Fitting a nanobody to a heme-binding protein, one candidate at a time

The target is a heme-binding protein from Alcaligenaceae, possibly one domain of a longer chain, and the binder is a nanobody. Both are numbered sequentially along the chains shown.

Target sequence: MKHNLFHIASLHQAIETVINEVKNDGLPPITVAIVDKEGNLVYFYKMDATPSRTINISISKAYTSVKMLSSTKDFNTRLHNERVTIIDFQDLKLTSIAGGIPIRIDDALVGGIGISGRKPDDDHKVAERILEEMIRCAANN

Starting nanobody, the first working design: QVQLQESGGGLVQPGGSLRLSCAASGSDFSSSNRGWYRQPPGKQREWVATINSAGKTKYADSVKGRFAISRDNAKNTVYLQMNDLKPEDTAVYYCNALKKSRISWGQGTQVTVSS

The two are predicted to dock like this:
């Protein structure tokens, strides 16, 4: 199965669809970052009213999900359970704030999504919604 | 680890019906989103229908009113009821599952609509 979730036209369409939903759901605006399997930024979208601090936070969430092979929500739980801090990983780009998810197709890592601008659990839900739409739009190429 | 197996494909005349099944194994799928996609001969794969964990469905315009997706969580199975089939519906049909950011695909089942 060929999986081109990062075909830019399909990806942009998926993001626009979710952004239109976000504009109308009565919750704060968001910033979206998407990285490849190596953690390199491949897509970025910041809604107009979203604070500047969300730029690095969204990128860090996407990056962390790829490097740790888990959602940033699950990474937070891991830090607690293992009684270590994020500094122990010696990577300043990591974050444990929920809102980052890895993308896996048939167990192969493809990339990661990071969302910032809402409460962490709401950011996580938006990341999941974006992945749903990315899959749908990529198939329509 | 999720494994998906499609069944129910075959040869059918225009105007006929088929019901595709997609059985999942490995874990509980009540929390997953499930979908059907198809790849017509010589064309790119295209989306057909999705059903989320709450049972909400969405359809491609080309199949609205003719196709119905449903799920049976007790059997870990999703179905695609295809009615009023047309030659343009000829394709390999694939199912997928999305759970906790993991996407799994089935191997596909051939549907051929021909006189």
């Amino acid at each position: 199965m060929k999986h081109n979730l990062f075909h830019i036209a399909s990806l942009h369409q998926a993001i626009e669809t979710v952004i239109n939903e976000v504009k109308n759901d009565g919750l704060p605006p968001i910033t979206v970052a998407i990285v490849d399997k190596e953690g390199n930024l491949v897509y970025f979208y910041k809604m107009d009213a979203t604070p500047s601090r969300t730029i690095n936070i969204s990128i860090s969430k996407a990056y962390t999900s790829v490097k740790m092979l888990s959602s940033t929500k699950d990474f937070n739980t891991r830090l607690h359970n293992e009684r270590v801090t994020i500094i122990d990983f010696q990577d300043l780009k990591l974050t444990s704030i929920a809102g980052g998810i890895p993308i896996r197709i048939d167990d192969a890592l493809v990339g990661g999504i990071g969302i910032s601008g809402r409460k962490p659990d709401d950011d996580h839900k938006v990341a999941e919604r974006i992945l749903e739409e990315m899959i749908r739009c990529a198939a329509n190429n | 680890q999720v494994q998906l197996q499609e069944s129910g494909g075959g040869l059918v005349q225009p105007g006929g019906s088929l019901r595709l099944s997609c059985a999942a194994s490995g874990s509980d799928f009540s929390s997953s989103n499930r979908g059907w996609y198809r790849q017509p001969p010589g064309k790119q794969r295209e989306w057909v229908a999705t059903i989320n964990s709450a049972g909400k469905t969405k359809y491609a315009d080309s199949v609205k009113g003719r196709f119905a997706i449903s799920r049976d969580n007790a059997k870990n199975t999703v179905y695609l009821q295809m009615n009023d089939l047309k030659p343009e519906d000829t394709a390999v049909y694939y199912c997928n599952a999305l759970k906790k950011s993991r996407i799994s695909w089935g191997q596909g089942t051939q549907v051929t609509v021909s006189s």

The structures and the effects on binding described here are all computed, reasonable estimates from a prediction model rather than laboratory results.

The first candidate carries two swaps in the binder's third loop, CDR3: Arg102 to Tyr and Ile103 to Tyr. Arg102 forms a salt bridge with target Asp107 and lies against target Arg104. Ile103 rests on target Ile105, Leu131 and Ile135, while its backbone hydrogen-bonds to Arg104 and Asp106. The candidate is expected to be a much weaker binder, so the working design is unchanged. The model finds no reliable placement for either tyrosine. Losing the positive charge opposite Asp107 may contribute, but the two swaps cannot be separated.

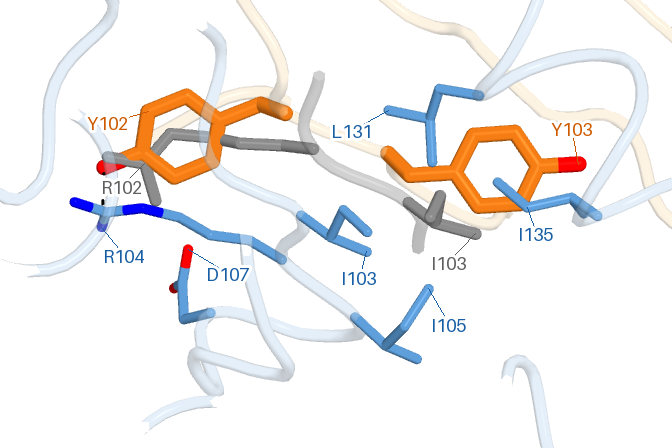
Binder swaps Arg102 to Tyr and Ile103 to Tyr, old side chains gray and new ones orange, with target residues including Arg104, Asp107, Leu131 and Ile135 in blue. Throughout, dashed lines are the polar contacts of just the one model drawn; the text follows the consensus of the predictions, so the two can differ.

The next candidate makes four CDR3 swaps: Asn96 to Phe, Leu98 to Phe, Ser101 to Tyr and Ser104 to Lys. Asn96 only grazes target Ile135, and Leu98 covers Leu131, Glu132 and Ile135. Ser101 touches target Ile101 and hydrogen-bonds to the backbone of Pro102; Ser104 just reaches Asp106. Together the swaps are expected to hurt binding badly, and the working design stands. Yet Tyr101 reaches Ser71, Glu128 and His124, and Lys104 forms a salt bridge with Asp107. Phe96 finds no lasting partner, and binder Asn33 loses its hydrogen bond to Glu132. These contacts do not explain so large a drop.

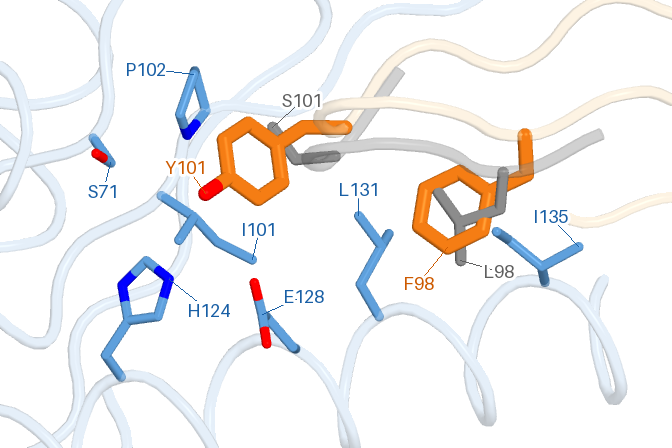
Binder swaps Ser101 to Tyr and Leu98 to Phe, near target residues including Ser71, His124, Glu128 and Leu131.

Two swaps follow in the same loop: Asn96 to Asp and Leu98 to Ile. Asn96 lies at the edge of target Ile135, while Leu98 covers Leu131, Glu132 and Ile135. This candidate, too, is expected to be a far weaker binder and is set aside. Its interface is not resolved with confidence. A negative charge beside greasy Ile135 may be unwelcome, though the share of each swap is unknown.

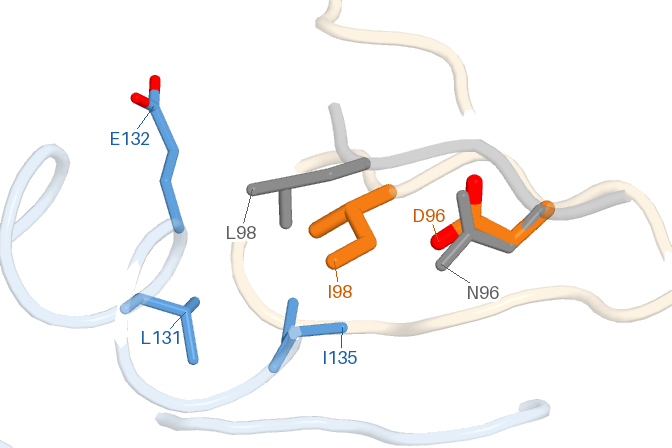
Binder swaps Leu98 to Ile and Asn96 to Asp, laid onto the earlier design's pose, with target Leu131, Glu132 and Ile135.

Now a single swap in CDR1: Asn33 to Tyr. Asn33 hydrogen-bonds to target Glu132. The swap is expected to help, and the candidate becomes the working design. Tyr33 gives up that hydrogen bond but lies against Glu132, and binder Trp105 gains a hydrogen bond to target His3. The larger side chain probably offers more contact surface than asparagine did.

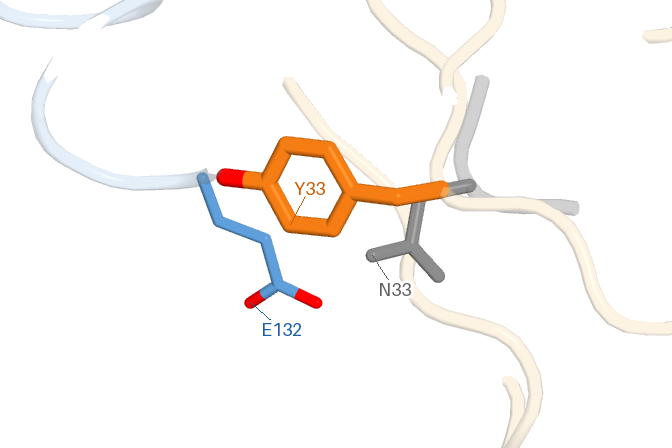
Binder swap Asn33 to Tyr beside target Glu132.

From this new base, four swaps are combined: Tyr33 to Val, Lys99 to Leu, Ser101 to Gly and Arg102 to Tyr. Tyr33 lies on target Glu132, and Lys99 has no steady partner. Ser101 touches Ile101 and bonds to the backbone of Pro102; Arg102 pairs with Asp107. The candidate is expected to bind much more weakly, leaving the working design in place. Val33 still meets Glu132, but Gly101 keeps only its backbone hydrogen bond to target Arg104. Tyr102 bonds to Arg104 without replacing the salt bridge. Lost side-chain contacts at 101 and lost charge at 102 are both plausible causes.

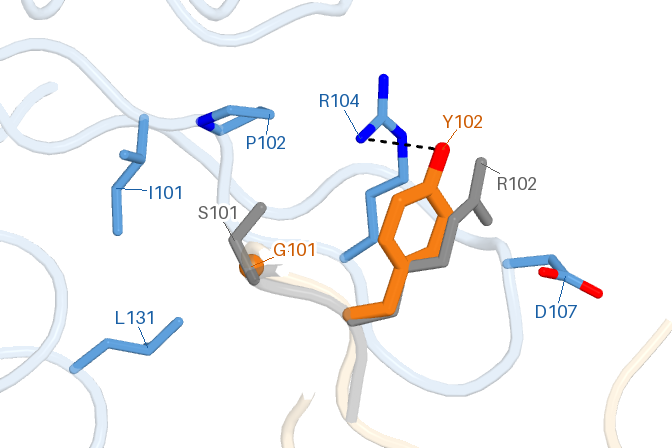
Binder swaps Ser101 to Gly and Arg102 to Tyr, near target Ile101, Pro102, Arg104, Asp107 and Leu131.

Ile103 to Ser is tried alone. In the working design, this binder isoleucine rests on target Ile105 and Ile135, and its backbone pairs with Arg104 and Asp106. The candidate is expected to be a weaker binder, so the isoleucine is kept. Ser103 holds the same listed contacts, but a small, polar side chain probably covers the greasy neighbors less well. Binder Gln44 and Trp47 also lose contacts with the target's tail at Asn140 and Asn141.

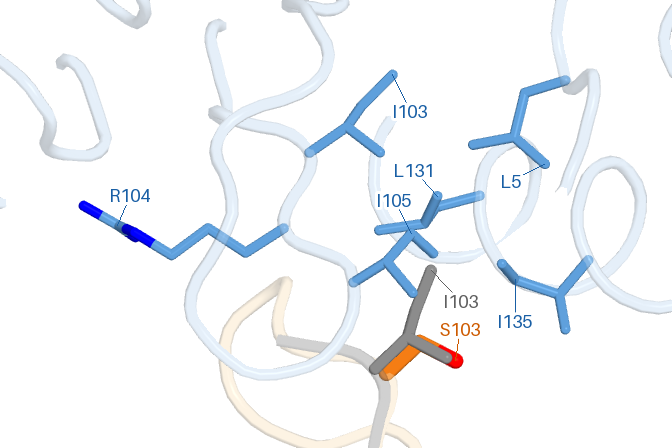
Binder swap Ile103 to Ser, near target residues including Ile103, Ile105, Leu131 and Ile135.

Another four-part candidate has Tyr33 to His, Arg102 to Tyr, Ile103 to Val and Ser104 to Lys. The old residues meet, in turn, Glu132; Arg104 and Asp107; Ile105 and Ile135; and, marginally, Asp106. Weaker binding is expected, and the working design remains. His33 and Val103 retain their predecessors' contacts. Lys104 forms a salt bridge with Asp107 as Tyr102 gives one up, so the charge is moved rather than lost. Binder Gln44 also lets go of Asn141, and no single swap can be blamed.

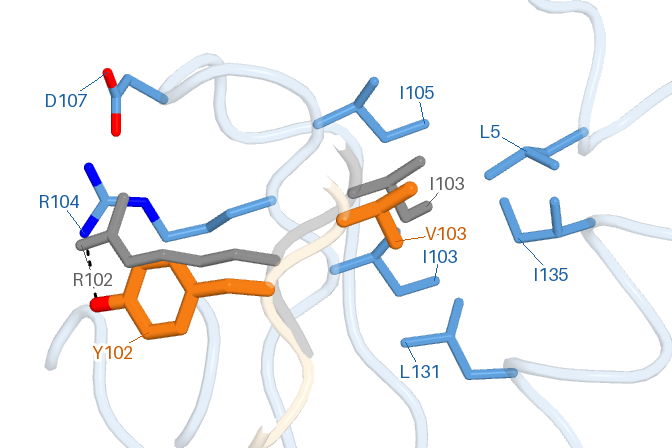
Binder swaps Ile103 to Val and Arg102 to Tyr, near target residues including Arg104, Ile105, Asp107 and Ile135.

The following candidate pairs Lys58 to Arg, in CDR2, with Ser101 to Tyr. Lys58 forms a salt bridge with target Glu133 but sits near the like charges of Arg129 and Arg136. Ser101 touches Ile101 and bonds to the backbone of Pro102. The pair is expected to make a stronger binder, and it becomes the working design. Arg58 keeps its salt bridge and also lies along Arg136. Tyr101 spreads over Ser71, Ile101, Pro102, His124 and Glu128, and hydrogen-bonds to His124. The broad aromatic contact is a likely contributor, though the swaps were not separated here.

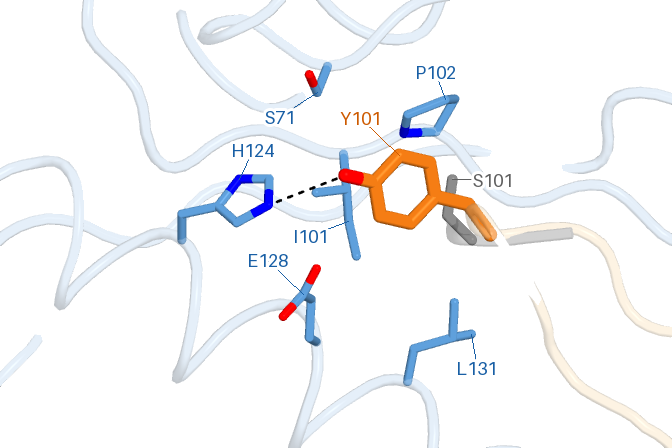
Binder swap Ser101 to Tyr, near target Ser71, Ile101, Pro102, His124, Glu128 and Leu131.

Position 33 comes up again, alone: Tyr33 to Lys. The tyrosine lies against target Glu132. The lysine is expected to hurt, and the working design keeps its tyrosine. Lys33 does form a salt bridge with Glu132, but it also sits close to target Arg129, whose like charge may offset the gain. Binder Arg58 stops touching Arg136 as well.

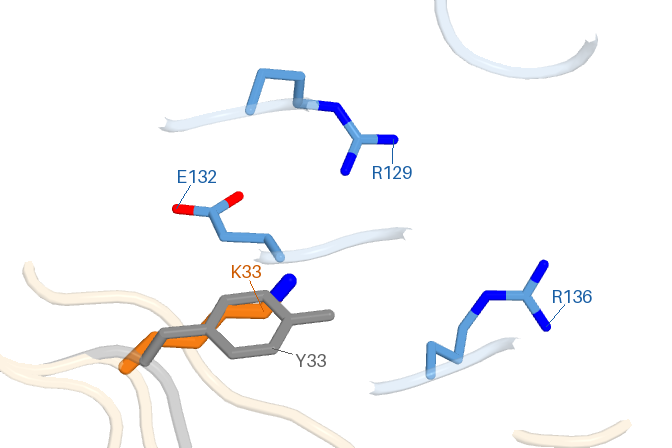
Binder swap Tyr33 to Lys, near target Arg129, Glu132 and Arg136.

Next, Arg58 to Asn is tested by itself. Arg58 has its salt bridge with target Glu133 and its contact with Arg136, with Arg129 also nearby. Little change in binding is expected, so the working design is not replaced. Asn58 has no steady contact with the target. Attraction to Glu133 and repulsion from the two arginines may have roughly cancelled.

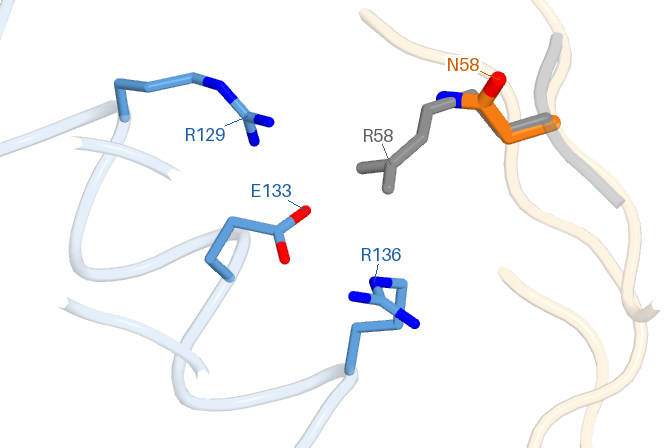
Binder swap Arg58 to Asn, near target Arg129, Glu133 and Arg136.

Four swaps now arrive together: Ser32 to Ala, Tyr33 to Ile, Arg58 to Glu and Ile103 to Ser. Ser32 has no steady contact; Tyr33 lies on target Glu132; Arg58 reaches Glu133 and Arg136; Ile103 rests on Ile105 and Ile135. The combination is expected to be a stronger binder and becomes the working design. Ile33 still covers Glu132, Glu58 forms a salt bridge with Arg136, and Ser103 keeps Ile135 and its backbone pairing but not Ile105. Glu58 replaces a like charge with an opposite one, a plausible benefit, but the contacts cannot divide the credit.

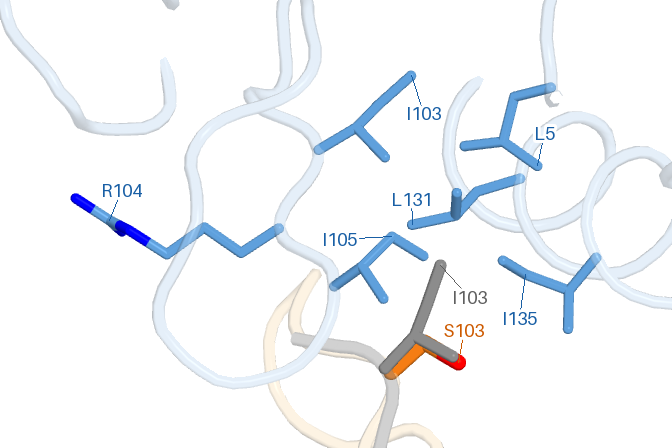
Binder swap Ile103 to Ser, near target residues including Arg104, Ile105, Leu131 and Ile135.

Tyr101 to Arg is a lone swap. The tyrosine covers target Ser71, Ile101, Pro102, His124 and Glu128, with a hydrogen bond to His124. Binding is expected to be far weaker, and the working design holds. The arginine's position is too uncertain to read contacts from. A charged side chain is probably a poor substitute for an aromatic one beside Ile101 and Pro102.

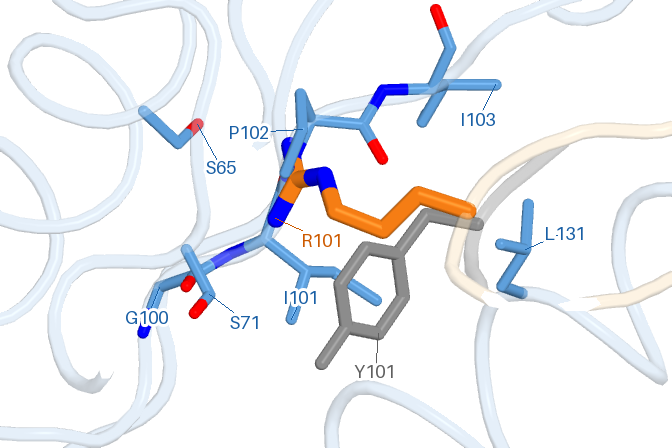
Binder swap Tyr101 to Arg, laid onto the earlier design's pose, with target residues including Ser71, Ile101, Pro102 and Leu131.

Leu98 to Pro is then joined with Arg102 to Glu. Leu98 lies on target Leu131 and Glu132. Arg102 pairs with Asp107, bonds to the backbone of Asp106 and touches Arg104. The result is expected to be a much weaker binder and is not carried forward. No dependable interface emerges. Glu102 would put a negative charge where Arg102 met Asp107, a likely problem, but the proline may matter too.

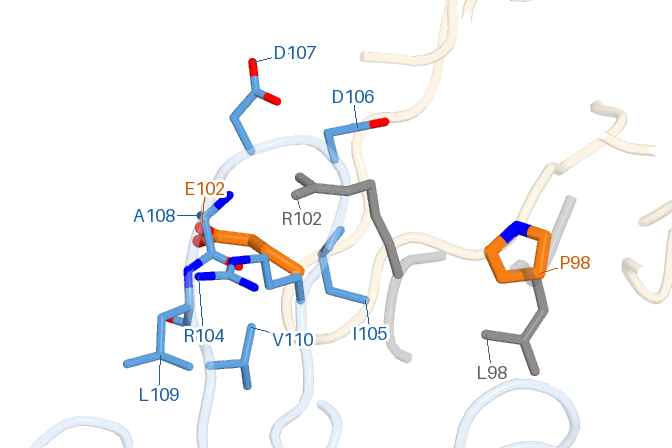
Binder swaps Arg102 to Glu and Leu98 to Pro, laid onto the earlier design's pose, with target residues including Arg104, Asp106 and Asp107.

The next set is Thr50 to Ile, Tyr101 to Phe, Arg102 to Glu and Ser103 to Tyr. Thr50, in CDR2, hydrogen-bonds to target Arg136. Tyr101 covers the Ile101 to Glu128 patch and bonds to His124; Arg102 pairs with Asp107; Ser103 touches Ile135. These swaps are expected to hurt severely, and the working design is retained. The model gives no trustworthy contacts for them. Phenylalanine cannot make tyrosine's hydroxyl hydrogen bond, and Glu102 again has the wrong charge for Asp107; either could contribute.

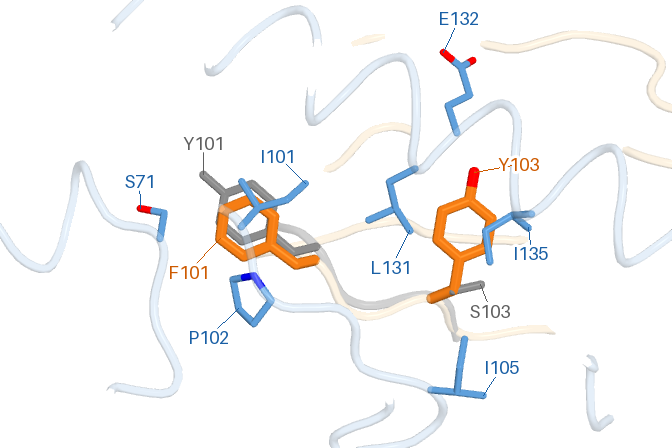
Binder swaps Tyr101 to Phe and Ser103 to Tyr, near target residues including Ser71, Ile101, Leu131 and Ile135.

Ser103 to Glu stands alone. Ser103 touches target Ile135, and its backbone pairs with Arg104 and Asp106. The candidate is expected to be a far weaker binder, so the serine stays. Glu103 keeps those contacts and even adds a hydrogen bond to His3. A negative charge against Ile135 and near Asp106 is probably costly.

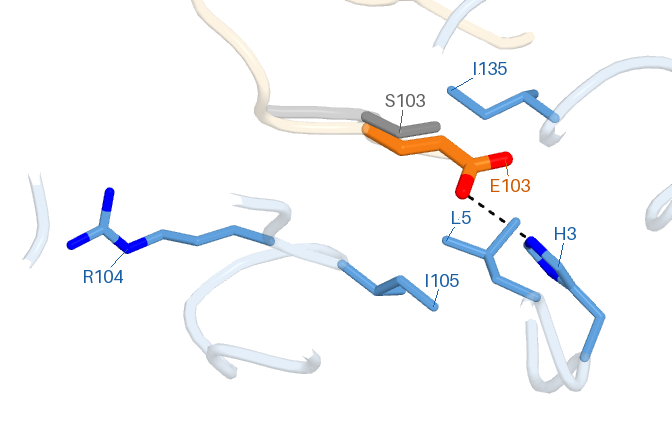
Binder swap Ser103 to Glu, near target His3, Leu5, Arg104, Ile105 and Ile135.

Another candidate takes Thr50 to Trp, Tyr101 to His, Arg102 to Tyr and Ser103 to Tyr. The residues replaced supply the hydrogen bond to target Arg136, the cover over Ile101 and His124, the salt bridge with Asp107 and the touch on Ile135. Much weaker binding is expected, and the working design is kept. None of the new side chains can be placed reliably. Loss of the charge pair with Asp107 is one possible cause among several.

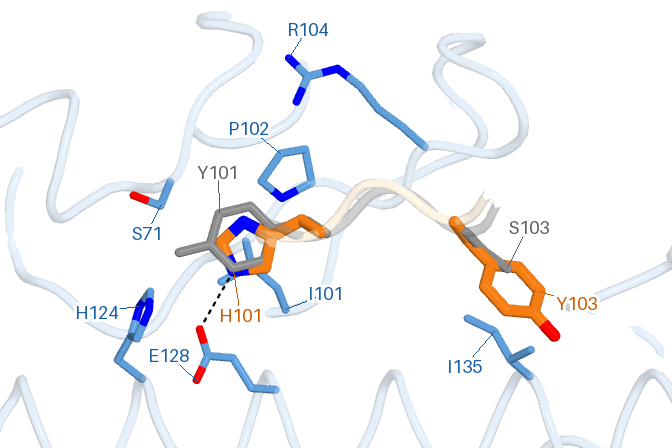
Binder swaps Tyr101 to His and Ser103 to Tyr, near target residues including Ile101, His124, Glu128 and Ile135.

Four more swaps are grouped: Thr50 to Gln, Glu58 to Asp, Asn96 to Phe and Ser104 to Trp. Thr50 hydrogen-bonds to target Arg136, and Glu58 forms a salt bridge with it. Asn96 and Ser104 make only marginal contact with Ile135 and Asp106. The group is expected to be a far weaker binder and is dropped. Gln50 bonds to Glu132 instead, Asp58 keeps the salt bridge, Phe96 covers Ile135 and Trp104 meets Asp106. Binder Gln44 and Arg45 lose hydrogen bonds to Asn140, but the contacts do not account for the size of the fall.

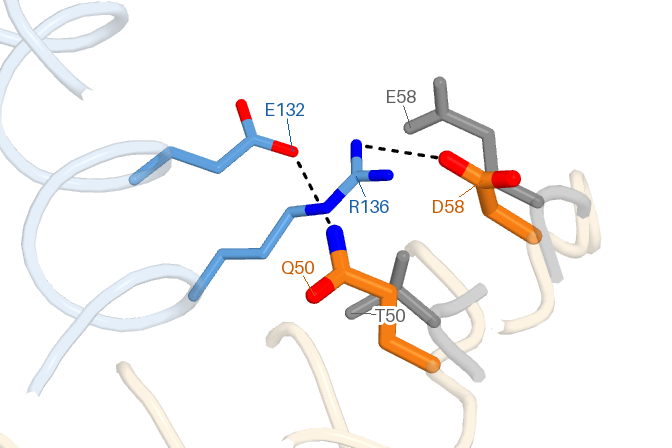
Binder swaps Glu58 to Asp and Thr50 to Gln, near target Glu132 and Arg136.

Tyr101 to Ala removes most of one side chain. The tyrosine covers target Ser71, Ile101, Pro102, His124 and Glu128, and bonds to His124. The swap is expected to hurt greatly, and the working design is left as it was. Ala101 keeps only Ile101 and the backbone hydrogen bond to Arg104. With nothing else swapped, the predicted loss points to the tyrosine side chain itself.

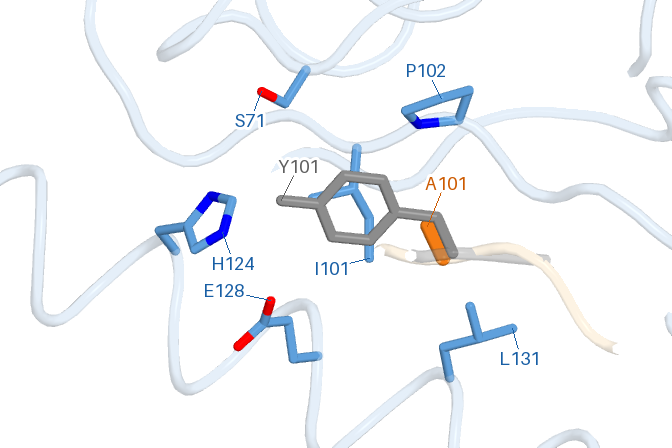
Binder swap Tyr101 to Ala, near target Ser71, Ile101, Pro102, His124, Glu128 and Leu131.

The best design overall is the candidate that brought in Ala32, Ile33, Glu58 and Ser103 on top of the earlier Tyr101. It is expected to be a far stronger binder than the starting nanobody.

Final nanobody: QVQLQESGGGLVQPGGSLRLSCAASGSDFSSAIRGWYRQPPGKQREWVATINSAGKTEYADSVKGRFAISRDNAKNTVYLQMNDLKPEDTAVYYCNALKKYRSSWGQGTQVTVSS

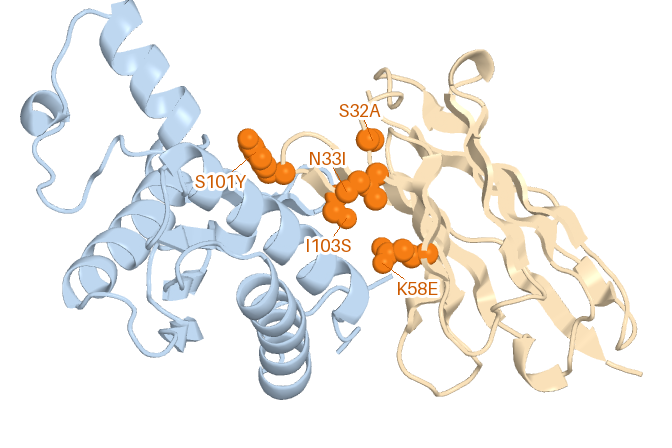
The whole final complex, target pale blue and binder pale orange, with side chains that differ from the start shown as orange spheres.

For this target, the predictions most clearly favor an aromatic tyrosine at binder position 101, over target Ile101, Pro102 and His124; arginine and alanine each fail there alone. At 102 they favor a positive charge facing Asp107. Every replacement of Arg102 came in a losing candidate, though always with other swaps.

At 103, the backbone pairs with the target strand at Arg104 and Asp106. Isoleucine beat serine in one background, yet serine belongs to the best design, so the choice seems to depend on its surroundings. Glutamate is best avoided. At 33, beside Glu132, tyrosine improved on asparagine and isoleucine is also accepted, while lysine was worse.

At 58, a negative side chain suits Arg136, but its separate benefit is unproven, and losing Arg58 cost little. Leu98, against Leu131 and Glu132, and Thr50, bonded to Arg136, look worth keeping, as does Asn96; their replacements lost only in combinations, so that advice is tentative. Above all, the predictions favor matching charge to charge and greasy to greasy, and judging a new contact by the whole interface rather than by itself.